# Reading a Nanobody Interface, One Change at a Time

The target is a nitroreductase family deazaflavin-dependent oxidoreductase from the Terrabacteria group.

Target sequence: MKNTDPSKKNTPNLNRLAKQEYCYLTTTGRATGNPHEIEIWFGLNEATLYMLSGGGEASDWVKNLRHNASVNVRIGKEKFKGRARFVSKGKEDQMARHLLAGKYQGWREGRRLSEWARTALTVAVDLEILVINK

Starting nanobody, numbered sequentially along the chain: QVQLVQSGGGLVQAGGSLRLSCAASVRLYSINYIGWYRQAPGKQRELVADISEKGTTGYADSGKGRFTISRDNAKNTVYLQMNRLKPEDTAVYYCHALAFDGASPPAWGQGTQVTVSS

Modelled complex:
Amino acid sequence: MKNTDPSKKNTPNLNRLAKQEYCYLTTTGRATGNPHEIEIWFGLNEATLYMLSGGGEASDWVKNLRHNASVNVRIGKEKFKGRARFVSKGKEDQMARHLLAGKYQGWREGRRLSEWARTALTVAVDLEILVINK
Amino acid sequence: QVQLVQSGGGLVQAGGSLRLSCAASVRLYSINYIGWYRQAPGKQRELVADISEKGTTGYADSGKGRFTISRDNAKNTVYLQMNRLKPEDTAVYYCHALAFDGASPPAWGQGTQVTVSS
Repeated sequence: MKNTDPSKKNTPNLNRLAKQEYCYLTTTGRATGNPHEIEIWFGLNEATLYMLSGGGEASDWVKNLRHNASVNVRIGKEKFKGRARFVSKGKEDQMARHLLAGKYQGWREGRRLSEWARTALTVAVDLEILVINK
Repeated sequence: QVQLVQSGGGLVQAGGSLRLSCAASVRLYSINYIGWYRQAPGKQRELVADISEKGTTGYADSGKGRFTISRDNAKNTVYLQMNRLKPEDTAVYYCHALAFDGASPPAWGQGTQVTVSS
């Protein structure tokens, strides 16, 4: 018998949330300290959320993340805290690009990635998910 | 919000040419990415050609050497020139755009039918 505590809030169904069309990312303004929310495409793999920035380092939300990596993310009605990181070239980066291109651009293995999916800056957010207790 | 209005499709004989147009509601330099996709009956949507904000172009193998994507920033319009058309190019063609900062919903044009008869 694993987690059966009836007083604990339900853990969000991450697979259902992964199918949502947008997330809402709140970053901290690097100059003002004010919250800035954007609606953006995302991929969700387990508790890690991925986004691609076509504007790369020139995007305001990326500049905000470089200053303060703490974020809030809303997917549907579910709200999460998280910490952003920039994904280095490698397996995670490639997986993130395929995840976004597959979800939104119809990409399939063996097909060319769009210039956006191929060249964008990859950002991950490690979502803070409640651990299920016994 | 970015709106994309397409024009330029139609019926053409094999070997002919068509130019598809995609006019954006915002200046093109505010758009990081514009691509042309197509979907034939019973098939999945596929990337045909795309162009970045800096003008870097890419082409799927199916249209390489026959298709040319271009942009006219003064008219806020992206074009797909399709030459030496084949019946296999018959599909609905969609233009698709992503904003520079990624913050707005992605835009898809309404679709333009291209029919190539033998």

Every structure and every binding outcome below comes from computation, not from laboratory measurement.

1. Does combining G58R, F100Y and S104R strengthen how the binder holds onto the target? No, binding is predicted to get far weaker, so the template remains the starting design. In that template, G58 in CDR2 only grazes the target's R112. F100 in CDR3 lies against G55 and A58 and shares a backbone-to-backbone hydrogen bond with G55, while S104, also in CDR3, has no lasting contact. With all three changes the model no longer settles on a trustworthy placement, so no new contacts can be read. One inference is that R58 brings a positive charge close to the target's own positive R112. The three changes come together, though, and nothing here separates their effects.

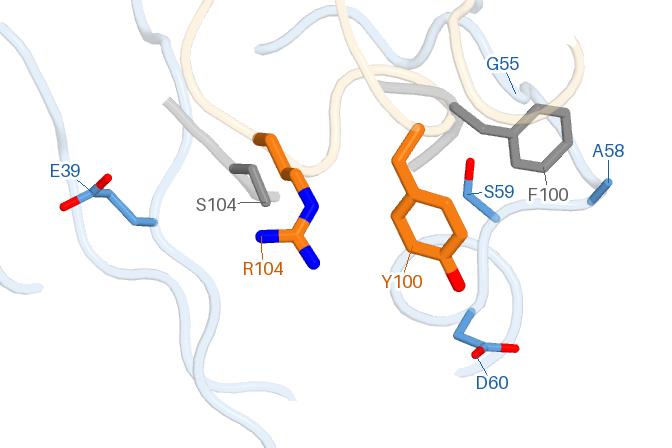
The F100Y and S104R changes, with the variant laid onto the earlier design's pose, near target residues G55, A58 and D60; the old side chains are gray, the new ones orange and the target's residues blue. Dashes in these pictures mark polar contacts in a single prediction; the text goes by what most predictions agree on, which may be fewer bonds.

2. Can Y33F be regarded as beneficial for engagement of the target? Yes, it is predicted to be beneficial, and by a large margin; F33 is carried forward into the template. Residue 33 sits in CDR1. As tyrosine it packs against the target's S114, E115 and W116; as phenylalanine it packs against G54, E115 and W116. The whole pose shifts as well. The binder's N32 gains a hydrogen bond to the backbone of G55, and L47 gains both packing and a backbone-to-backbone hydrogen bond with Q105. In exchange, Q44 loses its hydrogen bond to R108 and D50 its salt bridge with R112, though D50 also no longer crowds the like-charged E115. A plausible reason is that phenylalanine, lacking tyrosine's polar hydroxyl, is better suited to lying against W116.

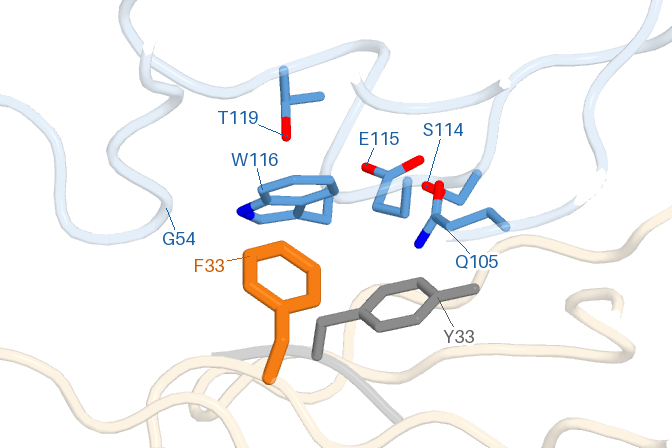
The Y33F change beside target residues G54, E115 and W116.

3. Describe how the variant carrying T56Y, H96I and A103M binds the target compared with the template. It is predicted to bind far more weakly, and none of the three is kept. In the template, T56 in CDR2 packs against E115. In CDR3, H96 rests on the target's W41, and A103 comes only marginally near I38. After the changes, the predicted complex is too uncertain to show where the new side chains go. Isoleucine has no aromatic ring to set against W41, which may contribute, but the larger side chains at 56 and 103 could equally be responsible.

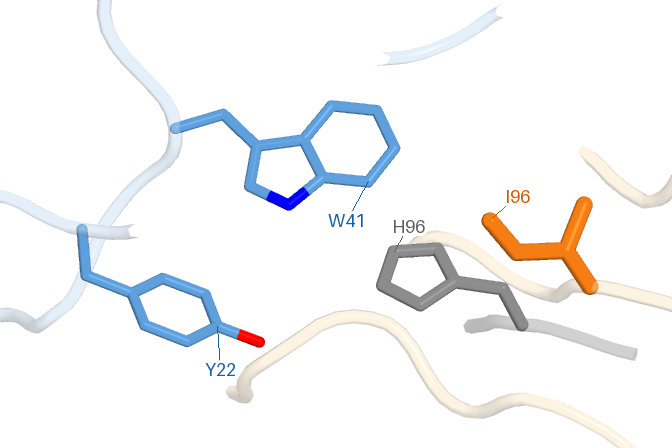
The H96I change beside target residues Y22 and W41.

4. Up, down, or flat: binding after F100L? Down, and steeply, according to the prediction; F100 stays in the template. This CDR3 phenylalanine packs against the small target residues G55 and A58. With leucine there, the model loses its confidence in how the two proteins fit together. Since this is the only change, the drop belongs to it. Leucine is greasy too, so greasiness alone does not seem to be enough; the likely inference is that the bulk of the aromatic ring matters.

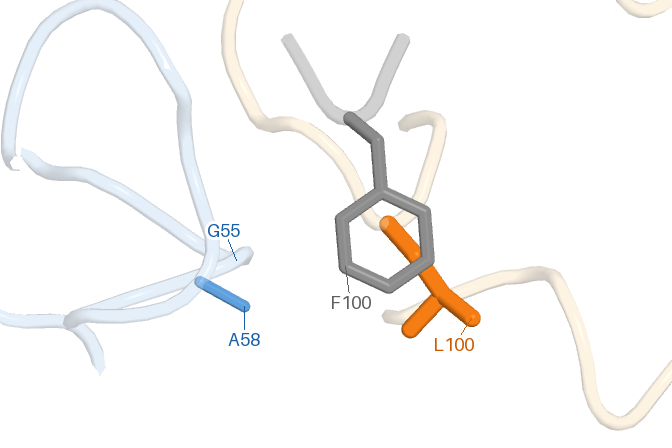
The F100L change beside target residues G55 and A58.

5. What's the binding outcome of G102D? A large predicted reduction, so the template keeps its glycine. G102, in CDR3, has only slight contact with the target's I38 and E39. D102 reaches further: it forms hydrogen bonds with S53 and W61 and packs against W61. Meanwhile, N32 loses its hydrogen bond to the backbone of G55, and L98 loses its packing on W41. Perhaps the larger, charged side chain disturbs neighboring contacts that are worth more than the ones it makes. The contact changes alone do not fully account for so large a fall.

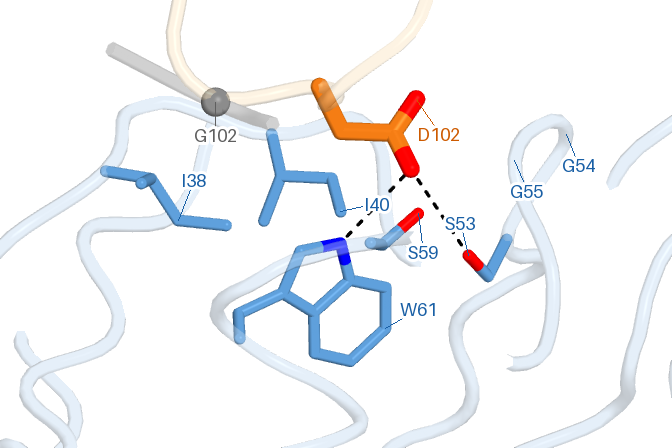
The G102D change beside target residues S53, G55 and W61.

6. Does F100R strengthen how the binder holds onto the target? No, binding is predicted to get far weaker, and the template is unchanged. The ring of F100 packs against G55 and A58, neither of which offers a negative charge to an incoming arginine. With R100 the complex cannot be placed reliably, so any new contacts remain unknown. A fair inference is that a long, positively charged side chain is a poor replacement for a greasy ring beside these two small residues.

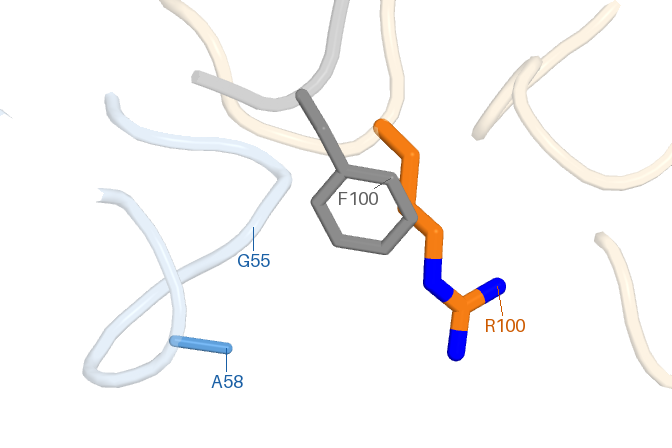
The F100R change beside target residues G55 and A58.

7. Can the combination of L98F, D101R and S104G be regarded as beneficial for engagement of the target? Yes, it is predicted to be beneficial, a plain improvement, and all three changes enter the template. They all lie in CDR3. At position 98, leucine and phenylalanine both pack against the target's W41 and W116. At 101, the aspartate sits against D60, negative beside negative, whereas the arginine packs against A58. Position 104 makes no lasting contact before or after. Elsewhere, the binder's Y37 gains packing on W41 and T56 gains a hydrogen bond to E115, while N32 loses its hydrogen bond to the backbone of G55. Relief of the charge clash at D60 is a reasonable inference, but the three changes are not tested apart, so none can claim the gain.

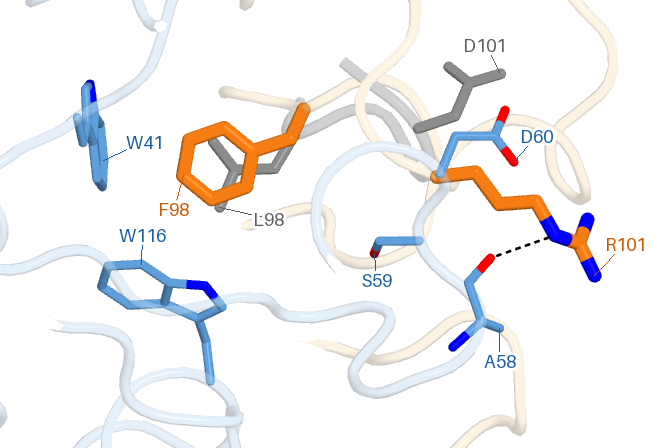
The L98F and D101R changes beside target residues W41, A58, D60 and W116.

8. Describe how the variant carrying N32S, A103G and P105A binds the target compared with the template. It is predicted to bind about as well, and the template stays as it is. N32 in CDR1 packs against G54 and G55; S32, which is smaller, packs against G54 only. In CDR3, G103 makes a faint contact with I38 where A103 has none that lasts, and residue 105 only brushes E39 as either proline or alanine. The likely reason for so little movement is that all three are modest changes in size at lightly used positions.

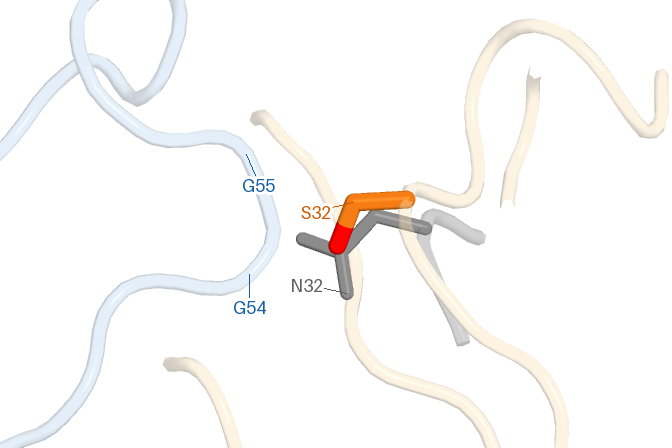
The N32S change beside target residues G54 and G55.

9. Up, down, or flat: binding after Y59R, F98L and F100L together? Far down, by prediction, and the template is retained. Y59 in CDR2 just reaches R112. In CDR3, F98 packs against W41 and W116, while F100 no longer has a steady contact in this template. The combined variant yields no dependable pose. R59 would put a positive charge near the positive R112, which may hurt. L98 is simply the starting residue, and F100L already fares badly alone in an earlier template, but this test cannot divide the blame.

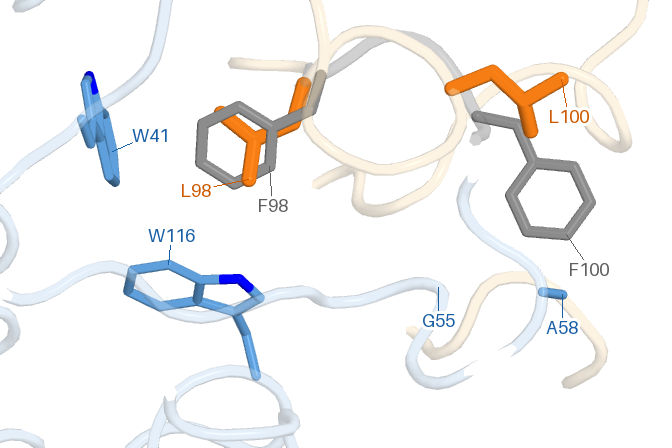
The F98L and F100L changes, with the variant laid onto the earlier design's pose, near target residues W41, G55, A58 and W116.

10. What's the binding outcome of F33N, T57Y and F98L combined? A large predicted reduction; nothing is carried forward. F33 packs against G54, E115 and W116, T57 in CDR2 has a glancing contact with E115, and F98 packs against W41 and W116. Once all three change, the model cannot say with confidence how the binder sits. Asparagine is small and polar, so it cannot replace the greasy ring beside W116. That is a plausible cause, though not one isolated here.

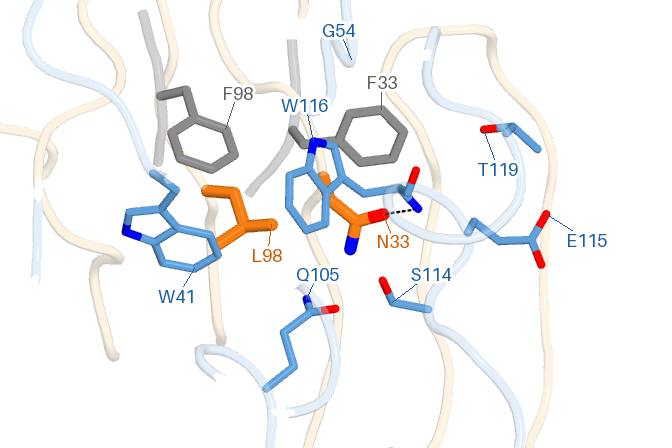
The F33N and F98L changes beside target residues W41, G54, E115 and W116.

11. Does P105A strengthen how the binder holds onto the target? No, binding is predicted to stay roughly where it was, and the template keeps P105. Both proline and alanine make only marginal contact with E39. The variant also loses the hydrogen bond between the binder's T56 and the target's E115, yet the prediction hardly moves. The inference is that this small side chain is at the edge of the interface and does little there.

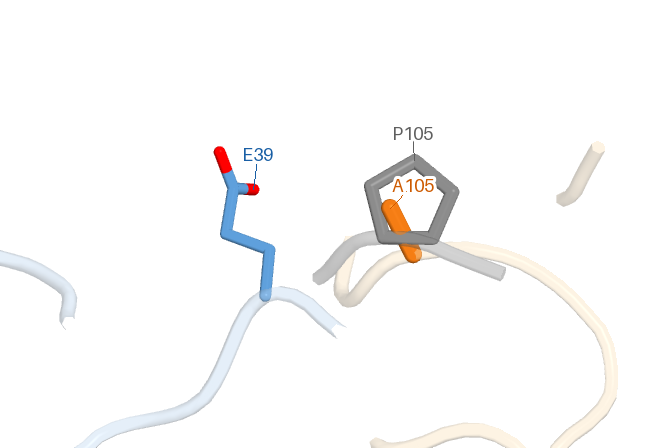
The P105A change beside target residue E39.

12. Can A103G be regarded as beneficial for engagement of the target? No, it is predicted to be inconsequential, and A103 stays in the template. Neither alanine nor glycine has a lasting contact with the target at this CDR3 position. Removing one small greasy group that touches nothing would be expected to change little.

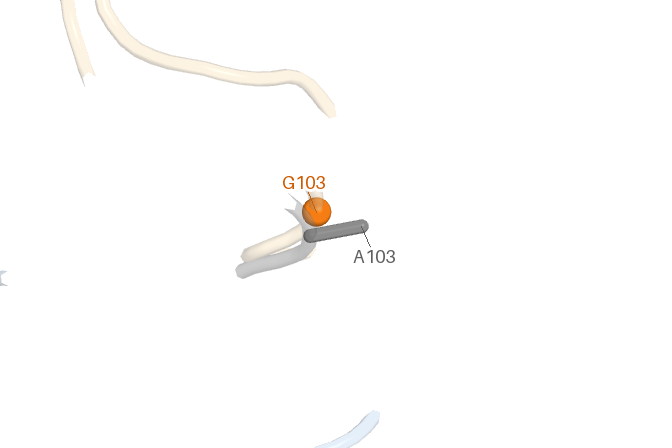
The A103G change, with no target residue close enough to be drawn.

13. Describe how the F33K variant binds the target compared with the template. It is predicted to bind far more weakly, so F33 stays. The phenylalanine packs against G54, E115 and W116. A lysine might seem attractive beside the negatively charged E115, but the model finds no placement it trusts. The inference is that a possible charge attraction does not make up for losing the aromatic ring next to W116.

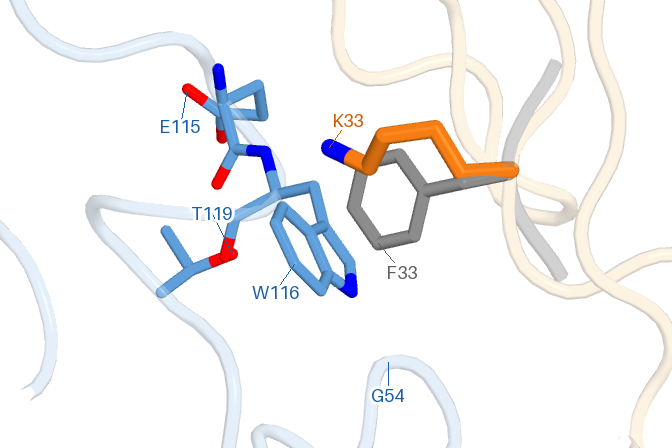
The F33K change, with the variant laid onto the earlier design's pose, near target residues G54, E115 and W116.

14. Up, down, or flat: binding after F33Q? Sharply down in the prediction, and the template again keeps F33. Glutamine is polar but uncharged, so charge is not needed to cause a loss here. The phenylalanine's packing on G54, E115 and W116 has no readable replacement, because the predicted pose is again unreliable. A polar, non-aromatic side chain seems a poor match for this spot.

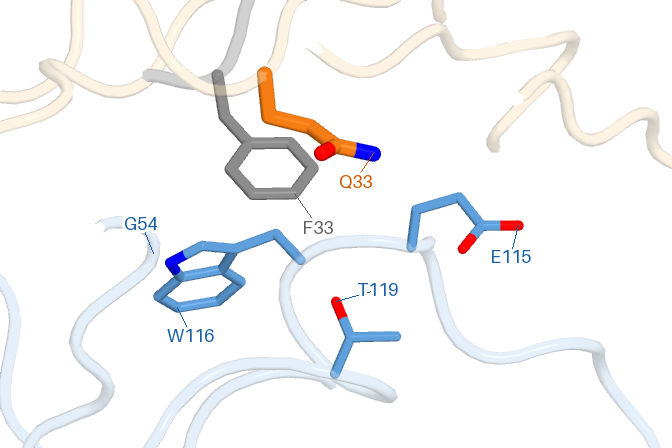
The F33Q change beside target residues G54, E115 and W116.

15. What's the binding outcome of D50E, F100E and P105N together? A large predicted reduction, and the template stands. At position 50 in CDR2, aspartate and glutamate make the same contacts: packing on S114 and E115, and hydrogen bonds to the backbone of E115 and W116. E100 packs against S53 and forms hydrogen bonds with W61 and with the backbone of G54 and G55. N105 packs against E39 and bonds to its backbone, and the binder's W108 gains a hydrogen bond to Y22. The losses are L47's packing on S114 and T56's hydrogen bond to E115. On contacts alone this looks like a gain, so they do not explain the result, and the three changes cannot be separated.

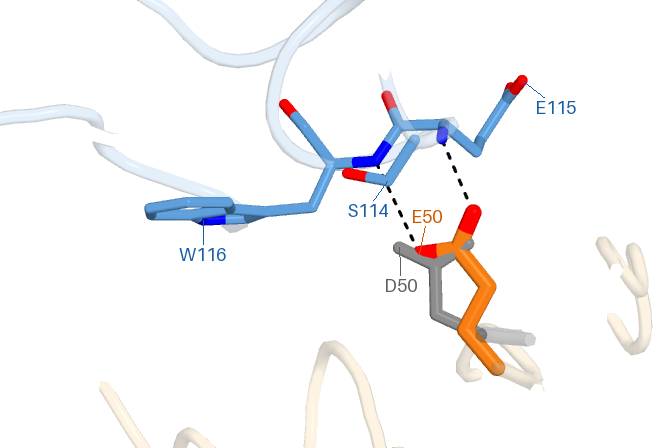
The D50E change beside target residues S114, E115 and W116.

The overall best is therefore the template reached with L98F, D101R and S104G on top of Y33F. It is predicted to bind far better than the starting design.

Final nanobody: QVQLVQSGGGLVQAGGSLRLSCAASVRLYSINFIGWYRQAPGKQRELVADISEKGTTGYADSGKGRFTISRDNAKNTVYLQMNRLKPEDTAVYYCHAFAFRGAGPPAWGQGTQVTVSS

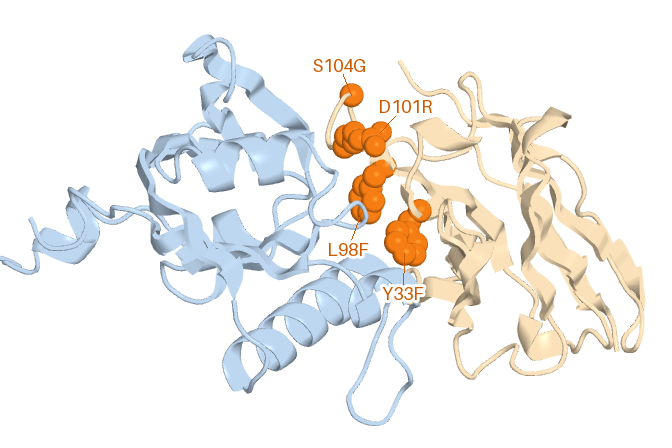
The whole final complex, with the target in pale blue, the binder in pale orange and the side chains that differ from the start as orange spheres.

What does this target want from a binder? The predictions favor an aromatic, greasy side chain at position 33, lying against G54, E115 and W116. Phenylalanine far outperforms tyrosine there, and lysine and glutamine each fail alone. They also favor keeping F100: leucine and arginine each fail alone, although F100 has no steady contact in the final design, so its role is not fully explained.

Around W41 and W116, a greasy residue at 98 suits the surface, and H96 adds packing on W41. Phenylalanine at 98 arrives only in company, so its advantage over leucine is unproven. D50 supplies hydrogen bonds to the backbone of E115 and W116, while L47 and Y37 engage Q105.

Near D60, a negative charge at 101 is best avoided; arginine is part of the improved combination. Glycine suits position 102, where aspartate fails alone. Arginine at 58 or 59, close to R112, appears only in failing combinations, so caution is sensible but not proven. Positions 103 and 105 tolerate small changes, which makes them unlikely places to look for large gains by trimming side chains.